Q: A tyrosine on a helix sits amid the site where this nanobody meets its target, the UPF0102 protein AN396_10760 from an unclassified Candidatus Epulonipiscium.

The target is: MQERKTSVEIGKYYEDVAAQFLIDKGYTILKRNYRKKYEGEIDIICQRDDNIVFVEVKYRKSVRYGFPREFITYKKQNRIITVSKYYMMEEYNYDAVYTYDVIEICNDNINHIENAFFGG

The starting binder is: QVQLVESGGGLVQAGGSLRLSCAASGSITNILEMGWYRQAPGKQRELVAAILLRSIIKYADSVKGRFTISRDNAKNTVYLQMNSLKPGDTAVYYCNLYQLDGDDGYSYWGQGTQVTVSS

Folding the sequences together gives this model.
Amino acid sequence: MQERKTSVEIGKYYEDVAAQFLIDKGYTILKRNYRKKYEGEIDIICQRDDNIVFVEVKYRKSVRYGFPREFITYKKQNRIITVSKYYMMEEYNYDAVYTYDVIEICNDNINHIENAFFGG
Amino acid sequence: QVQLVESGGGLVQAGGSLRLSCAASGSITNILEMGWYRQAPGKQRELVAAILLRSIIKYADSVKGRFTISRDNAKNTVYLQMNSLKPGDTAVYYCNLYQLDGDDGYSYWGQGTQVTVSS
Repeated sequence: MQERKTSVEIGKYYEDVAAQFLIDKGYTILKRNYRKKYEGEIDIICQRDDNIVFVEVKYRKSVRYGFPREFITYKKQNRIITVSKYYMMEEYNYDAVYTYDVIEICNDNINHIENAFFGG
Repeated sequence: QVQLVESGGGLVQAGGSLRLSCAASGSITNILEMGWYRQAPGKQRELVAAILLRSIIKYADSVKGRFTISRDNAKNTVYLQMNSLKPGDTAVYYCNLYQLDGDDGYSYWGQGTQVTVSS
């Protein structure tokens, strides 16, 4: 019995990989696919110690020019920052420390880039 | 095409053990996941255990500490050691293989093997 997977379903798989990777490193997953209509979506919101971490998951089929990682565009960064502020207001009334991470997956390699960008 | 051959199911008393095996053959390309799902009558199919990207292991909460998934990469075979079985573990267990073939992802399922745990 065979099922073809859409690009959305493939992306979901890599988000699941990233979530389990974070759990294995000692993070607690707080929310997945947190969305604000018209503003954007955050793939994973997690916590380690007192730090709230907003995580963007990226995957690539191959390494380009020997570099395994790509930076997130400023447009995408601003969307994540905007949505994260809704989350921090709703859940913590801005009374918590938070950072922004990227998990990059290329083939079998997982690269966790802590503090990949700053929200201001 | 990929074929999955499951074995190891059966009837067992509560507290007992079973070991499931699933051998994959055919057009094996870039395996993303191999694992086990189960479905009890009237319920949706649920994850039991999976190996992601060859090394990341995920378990359902209900089986943690009792079940162990492992894989023999040379044989493209995945195993599920099920210990301390409970009547609530009764279900048809399905082997799953998820792989990339180019840009496309394909998920394959075995025929299922019945596990019945009597009290």

How do they fit together?

A: All structures and outcomes here are computed predictions, not measurements. Numbering runs sequentially along each chain, without an antibody scheme. That tyrosine, target Y13, touches all three binder CDR loops. CDR2 also covers target V17 and I110, while CDR3 pairs backbone to backbone with the target's N-terminal strand.

Q: Binder I56 rests against target Q20 and I110, Y106 against target Q2 and R4, and Y108 against target Q2. How would predicted binding shift with I56V+Y106D+Y108F?

A: It would likely weaken greatly, so the starting design remains the current lead. No reliable pose emerges. Shrinking two packing side chains may be responsible, but their effects cannot be separated.

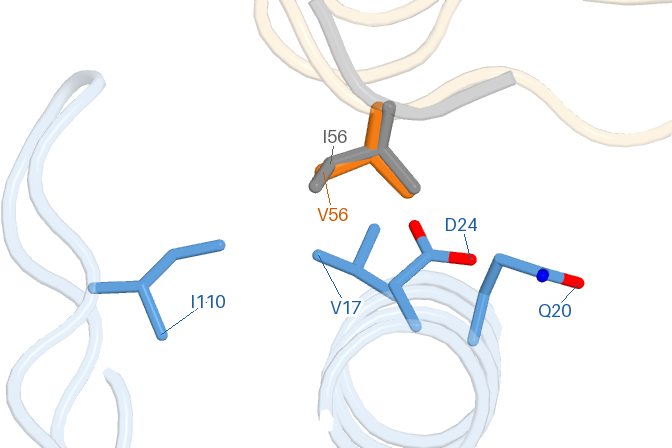
I56V near target V17, Q20 and I110, with the old side chain gray, the new one orange and target residues blue. Throughout, dashed lines are the polar contacts of just the one model drawn; the text goes by what most predictions agree on, which may be fewer bonds.

Q: Binder K58 touches target Q20, Y98 touches target K5 and Y13, and D104 pairs with target R4. Hypothetically, would K58R+Y98E+D104W make binding worse or better?

A: Far worse, by prediction. Binder R58 and E98 form salt bridges with target D16 and K5 respectively, but position 98 leaves target Y13, and W104 meets target R4 without a complementary charge. The new bridges apparently cannot repay those losses.

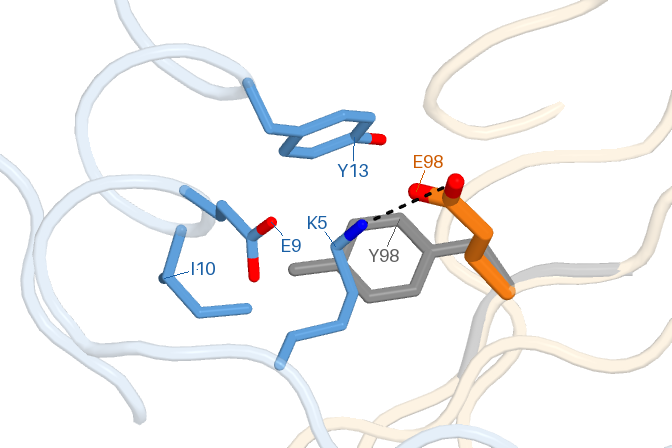
Y98E beside target K5, E9, I10 and Y13.

Q: Binder L32 and L53 hydrogen-bond to target Y13 through their backbones, L53 also covers target V17 and I110, and Y108 meets target Q2. With L32G+L53D+Y108H, would the complex be more or less stable?

A: Much less stable in the model, with no dependable placement. Removing one leucine side chain and putting a charge on a hydrophobic patch are plausible causes.

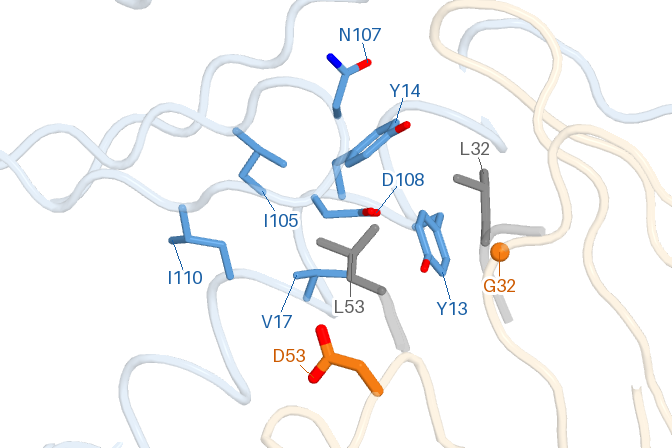
L53D and L32G, overlaid on the earlier pose, near target Y13, V17 and I110.

Q: Binder E33 grazes target Y13, while L52 and L53 together cover target Y13, V17 and I110. Does E33W+L52F+L53N favour binding or disfavour it?

A: The prediction strongly disfavours it, and the pose is again uncertain. Asparagine may be too polar for this patch, or the added rings may crowd it.

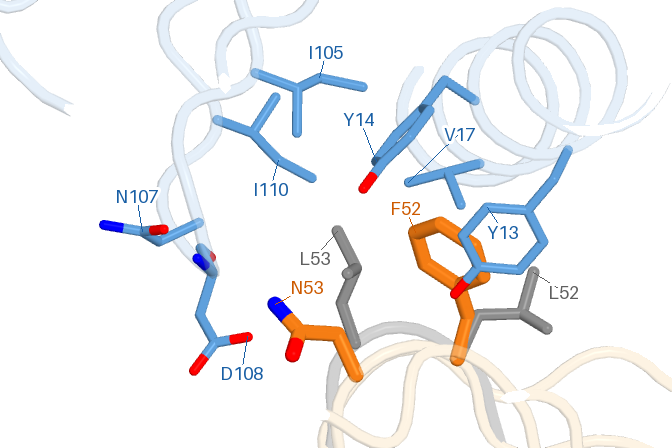
L53N and L52F, overlaid on the earlier pose, near target Y13, V17 and I110.

Q: Binder Y98 lies against target K5 and Y13. How would binding shift with Y98L alone?

A: It is predicted to strengthen, and this becomes the current lead. Binder L98 keeps target Y13 but leaves K5, and binder L53 now also presses on that tyrosine. A smaller nonpolar side chain may let the loops settle around the ring.

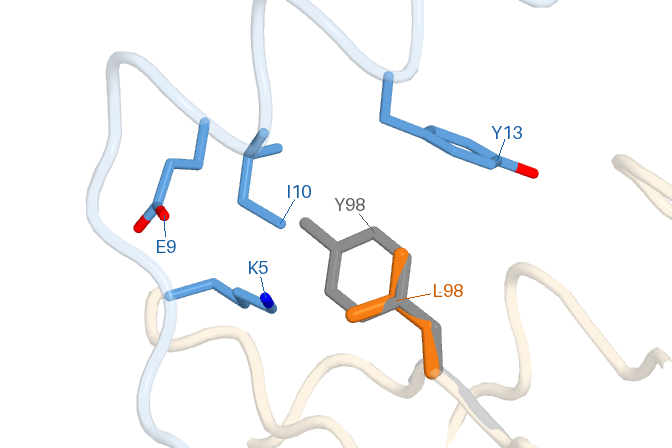
Y98L beside target K5, I10 and Y13.

Q: Binder N30 has no steady partner, L98 touches target Y13, and G105 shares a backbone hydrogen bond with target K5. Would N30R+L98M+G105Y make binding worse or better?

A: Better, the model says, and all three carry forward. Binder Y105 keeps the backbone bond, nestles among target K5, I10, Y14 and K61, and hydrogen-bonds to Y14. Binder R30 hydrogen-bonds to target N107 and the K61 backbone and pairs with target D108, while M98 regains target K5. The broader interface probably helps, though no single mutation can take the credit.

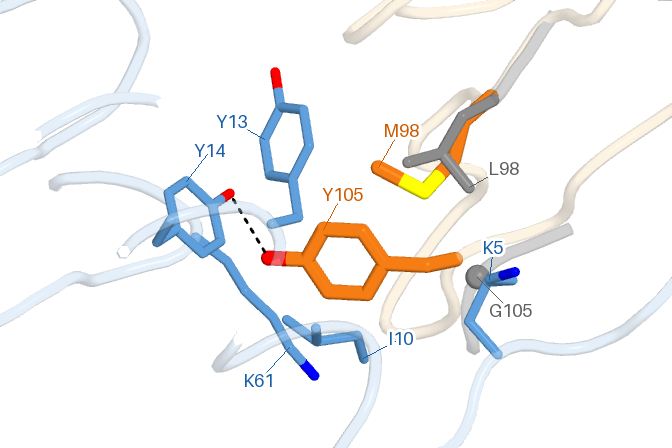
G105Y and L98M among target K5, I10, Y13, Y14 and K61.

Q: Binder S107 bonds to the backbone of target E3 and leans on target K5. Would S107G leave the complex more or less stable?

A: About equally stable as modelled, so it is not kept. The target K5 contact and binder D104's salt bridge go, but the backbone bond survives, suggesting that it matters more than the serine side chain.

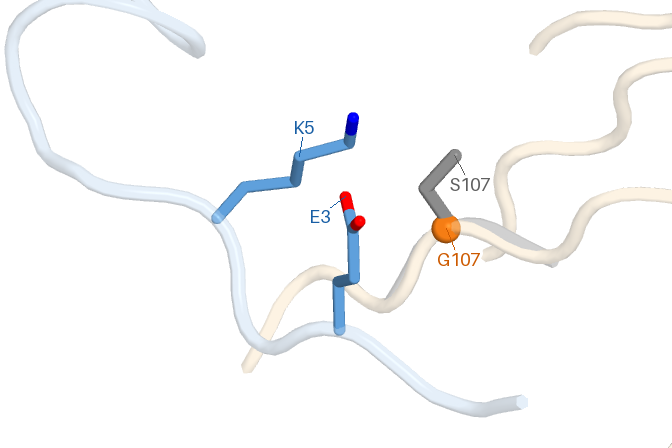
S107G beside target E3 and K5.

Q: Binder L32 and L53 both bond to target Y13, and S107 lies along target E3 and K5. Does L32I+L53P+S107R favour binding or disfavour it?

A: It heavily disfavours predicted binding, leaving no trustworthy pose. Proline restricts the backbone and lacks an amide hydrogen, so it may disrupt CDR2's hold on target Y13, though the other mutations could contribute.

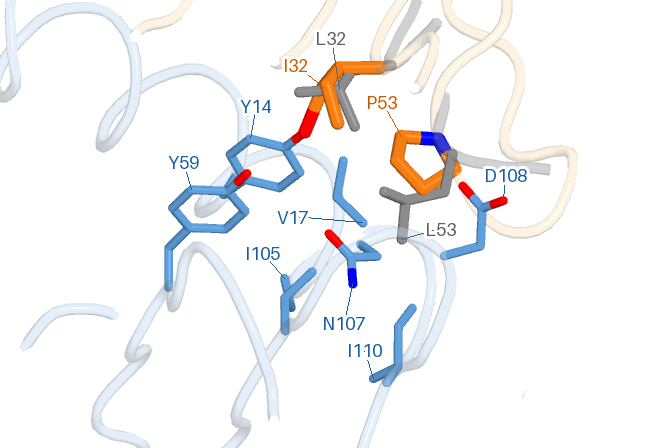
L53P and L32I near target Y14, V17, D108 and I110.

Q: Binder L100 touches target K61, D104 pairs with target R4, and Y105 sits among target K5, I10, Y14 and K61. How would binding shift with L100V+D104T+Y105N?

A: It is expected to weaken. Binder N105 no longer reaches target Y14 or K61, V100 has no steady contact, T104 cannot form the salt bridge, and R30 loses hydrogen bonds. The shorter side chains at 100 and 105 seem to leave this surface underfilled.

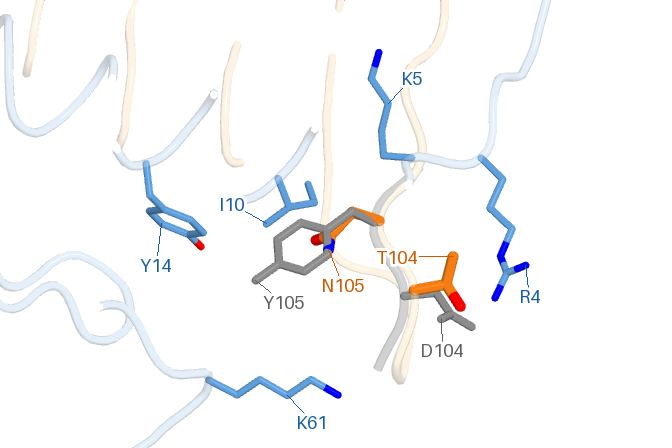
Y105N and D104T near target R4, K5, I10, Y14 and K61.

Q: Binder I57 only brushes target Q20. Would I57A make binding worse or better?

A: Neither, by prediction, and the current lead stays. Alanine brushes the same residue. A few contacts come and go elsewhere, but this position appears peripheral.

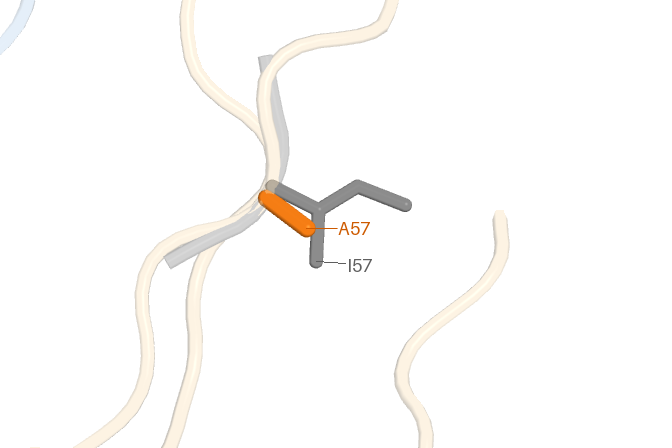
I57A, with no target residue close enough to draw.

Q: Binder E33 skims target Y13, R54 lies against target D108, and Y106 covers target Q2 and R4. With E33K+R54K+Y106W, would the complex be more or less stable?

A: More stable in the model, making this the current lead. Binder K54 forms a salt bridge with target D108, W106 spreads across target Q2, E3 and R4, and K33 remains marginal. Charge pairing and the wider ring are both plausible contributors.

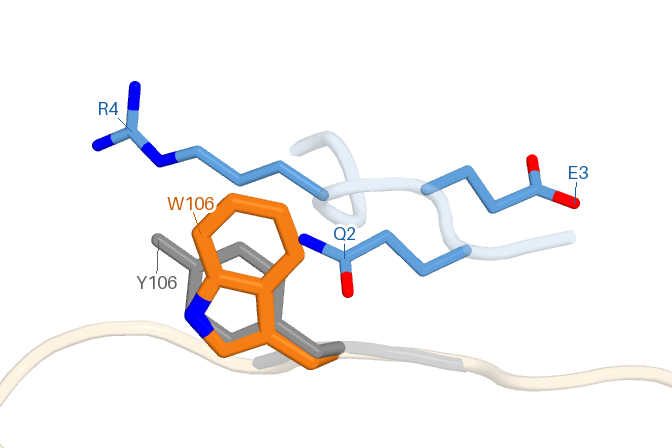
Y106W along target Q2, E3 and R4.

Q: Binder L53 now covers target V17, D108 and I110, I56 covers target Q20, F21 and I110, and D104 pairs with target R4. Does L53S+I56F+D104E favour binding or disfavour it?

A: The prediction disfavours it. Binder S53 keeps its backbone bond and hydrogen-bonds to target D108, but gives up leucine's packing. Binder F56 adds target V17 and E104 retains the salt bridge, so lost hydrophobic cover at 53 is a reasonable suspect.

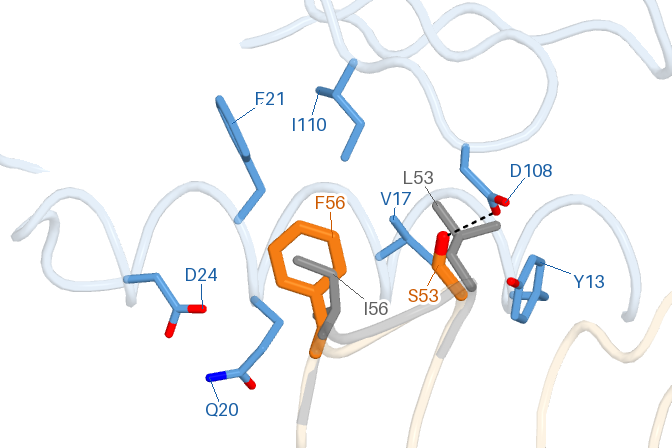
I56F and L53S near target V17, Q20, F21, D108 and I110.

Q: How would binding shift with just I56T, replacing the isoleucine over target Q20, F21 and I110?

A: Modelled binding weakens. Threonine keeps only target Q20, and binder L53 also slips off target I110. This single mutation suggests that the patch needs a larger, nonpolar side chain at 56.

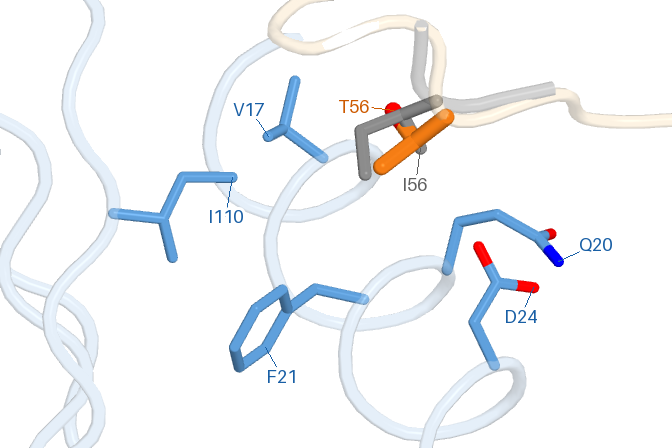
I56T beside target Q20, F21 and I110.

Q: Binder L32 holds target Y13, K58 pairs with target D16 and touches Q20, and D104 pairs with target R4. Would L32I+K58R+D104N make binding worse or better?

A: Neither better nor worse as computed, so none is kept. Binder I32 and R58 preserve the main contacts of their predecessors. Binder N104 still touches target R4 without a salt bridge, which suggests that bridge is dispensable.

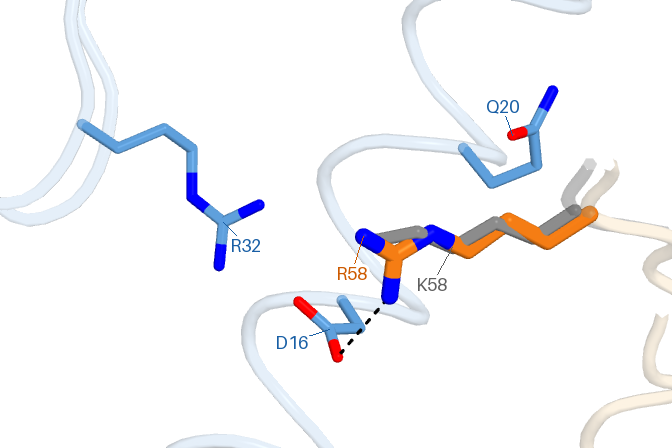
K58R near target D16, Q20 and R32.

Q: Binder L52 lies on target Y13, D16 and V17. Binder K58 pairs with target D16 near the positive K12 and R32, and binder D103 has a backbone bond to target K61. Would L52I+K58I+D103P leave the complex more or less stable?

A: Less stable, by prediction. Binder P103 keeps its bond, but neither isoleucine reaches target D16. Losing that aspartate may outweigh any relief from the nearby like charges.

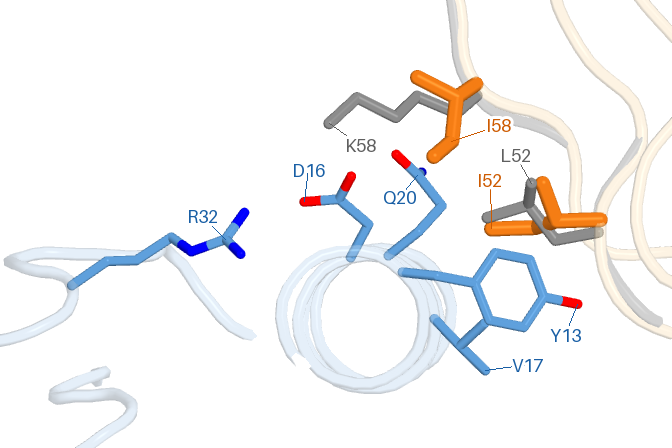
L52I and K58I near target Y13, D16, V17 and Q20.

Q: Binder L53 covers target V17, D108 and I110, L100 meets target K61, and S107 meets target E3 and K5. Does L53I+L100Y+S107R favour binding or disfavour it?

A: The model disfavours it. Binder I53 and Y100 keep the same partners, while R107 gains salt bridges to target E3 and E9 but approaches the positive target K5. Binder R30, L52 and W109 each lose a contact. These mixed changes offer no clear explanation.

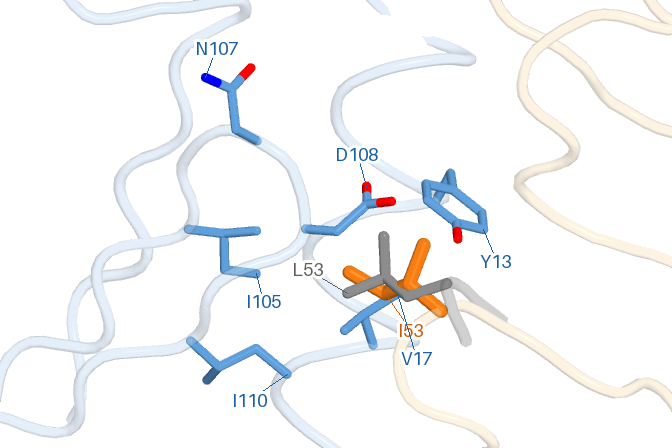
L53I among target Y13, V17, D108 and I110.

Q: Binder K54 pairs with target D108, D104 pairs with target R4, and Y108 touches target Q2. How would binding shift with K54L+D104Y+Y108L?

A: It is predicted to weaken. Binder L54 adds target I110 and L108 adds target M1, but both salt bridges vanish. Since an earlier design tolerates a neutral residue at 104, the lost charge at 54 may matter more.

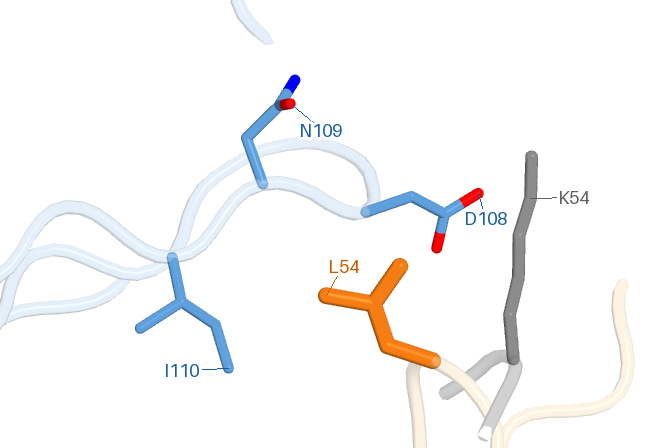
K54L beside target D108, N109 and I110.

Q: Binder K54 pairs with target D108, M98 touches target K5 and Y13, and Y105 fills the space by target I10, Y14 and K61. Would K54R+M98Y+Y105G make binding worse or better?

A: Worse, according to the model. Binder R54 and Y98 keep the same partners, whereas G105 retains only its backbone bond to target K5. The missing ring is the likeliest cause, although it is not changed alone.

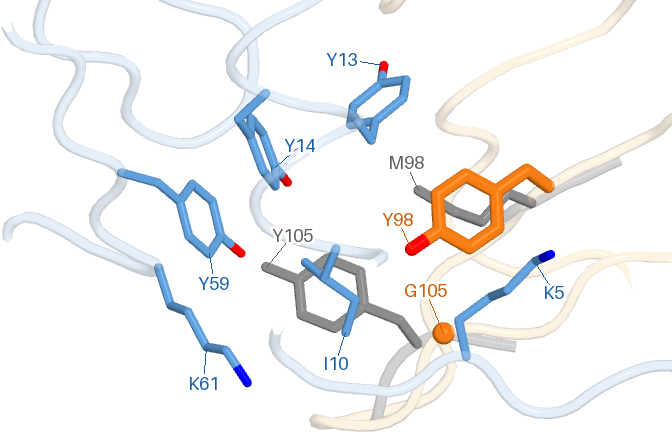
Y105G and M98Y among target K5, I10, Y13, Y14 and K61.

Q: Which design comes out best overall?

A: The current lead, carrying N30R+E33K+R54K+Y98M+G105Y+Y106W. It is predicted to bind far better than the start, with a confidently modelled interface.

Its sequence is: QVQLVESGGGLVQAGGSLRLSCAASGSITRILKMGWYRQAPGKQRELVAAILLKSIIKYADSVKGRFTISRDNAKNTVYLQMNSLKPGDTAVYYCNLMQLDGDDYWSYWGQGTQVTVSS

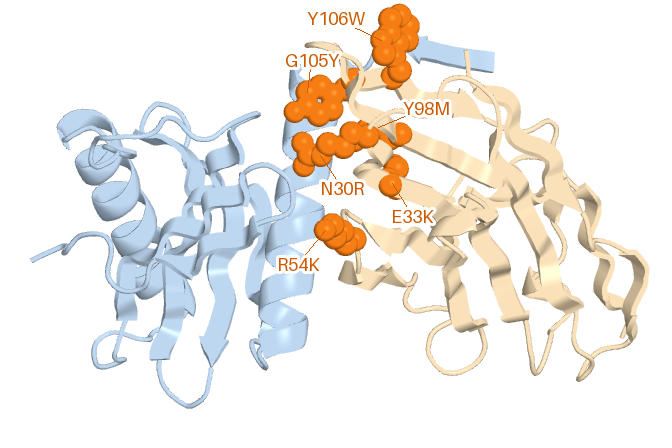
The whole final complex, with the target pale blue, the binder pale orange and side chains that differ from the start as orange spheres.

Q: What does this target want from a binder?

A: The predictions favour nonpolar side chains at binder 32, 52, 53, 56 and 98, covering target Y13, V17, F21 and I110. Along the target's N-terminal stretch, they favour backbone pairing through binder 105, 107 and 109, with tyrosine at 105 reaching target Y14 and a broad aromatic ring at 106. Around the edge, they favour positive residues at binder 30 and 54 for target D108, and at 58 for target D16. Most of these preferences are inferred from combined mutations, with the most direct evidence at 56 and 98.

Binder 57 and 104 appear more forgiving. The changes to avoid, by prediction, are polar residues or proline at 53, threonine at 56, an acid at 98, a small residue at 105, and trading the charges at 54 or 58 for hydrophobic side chains.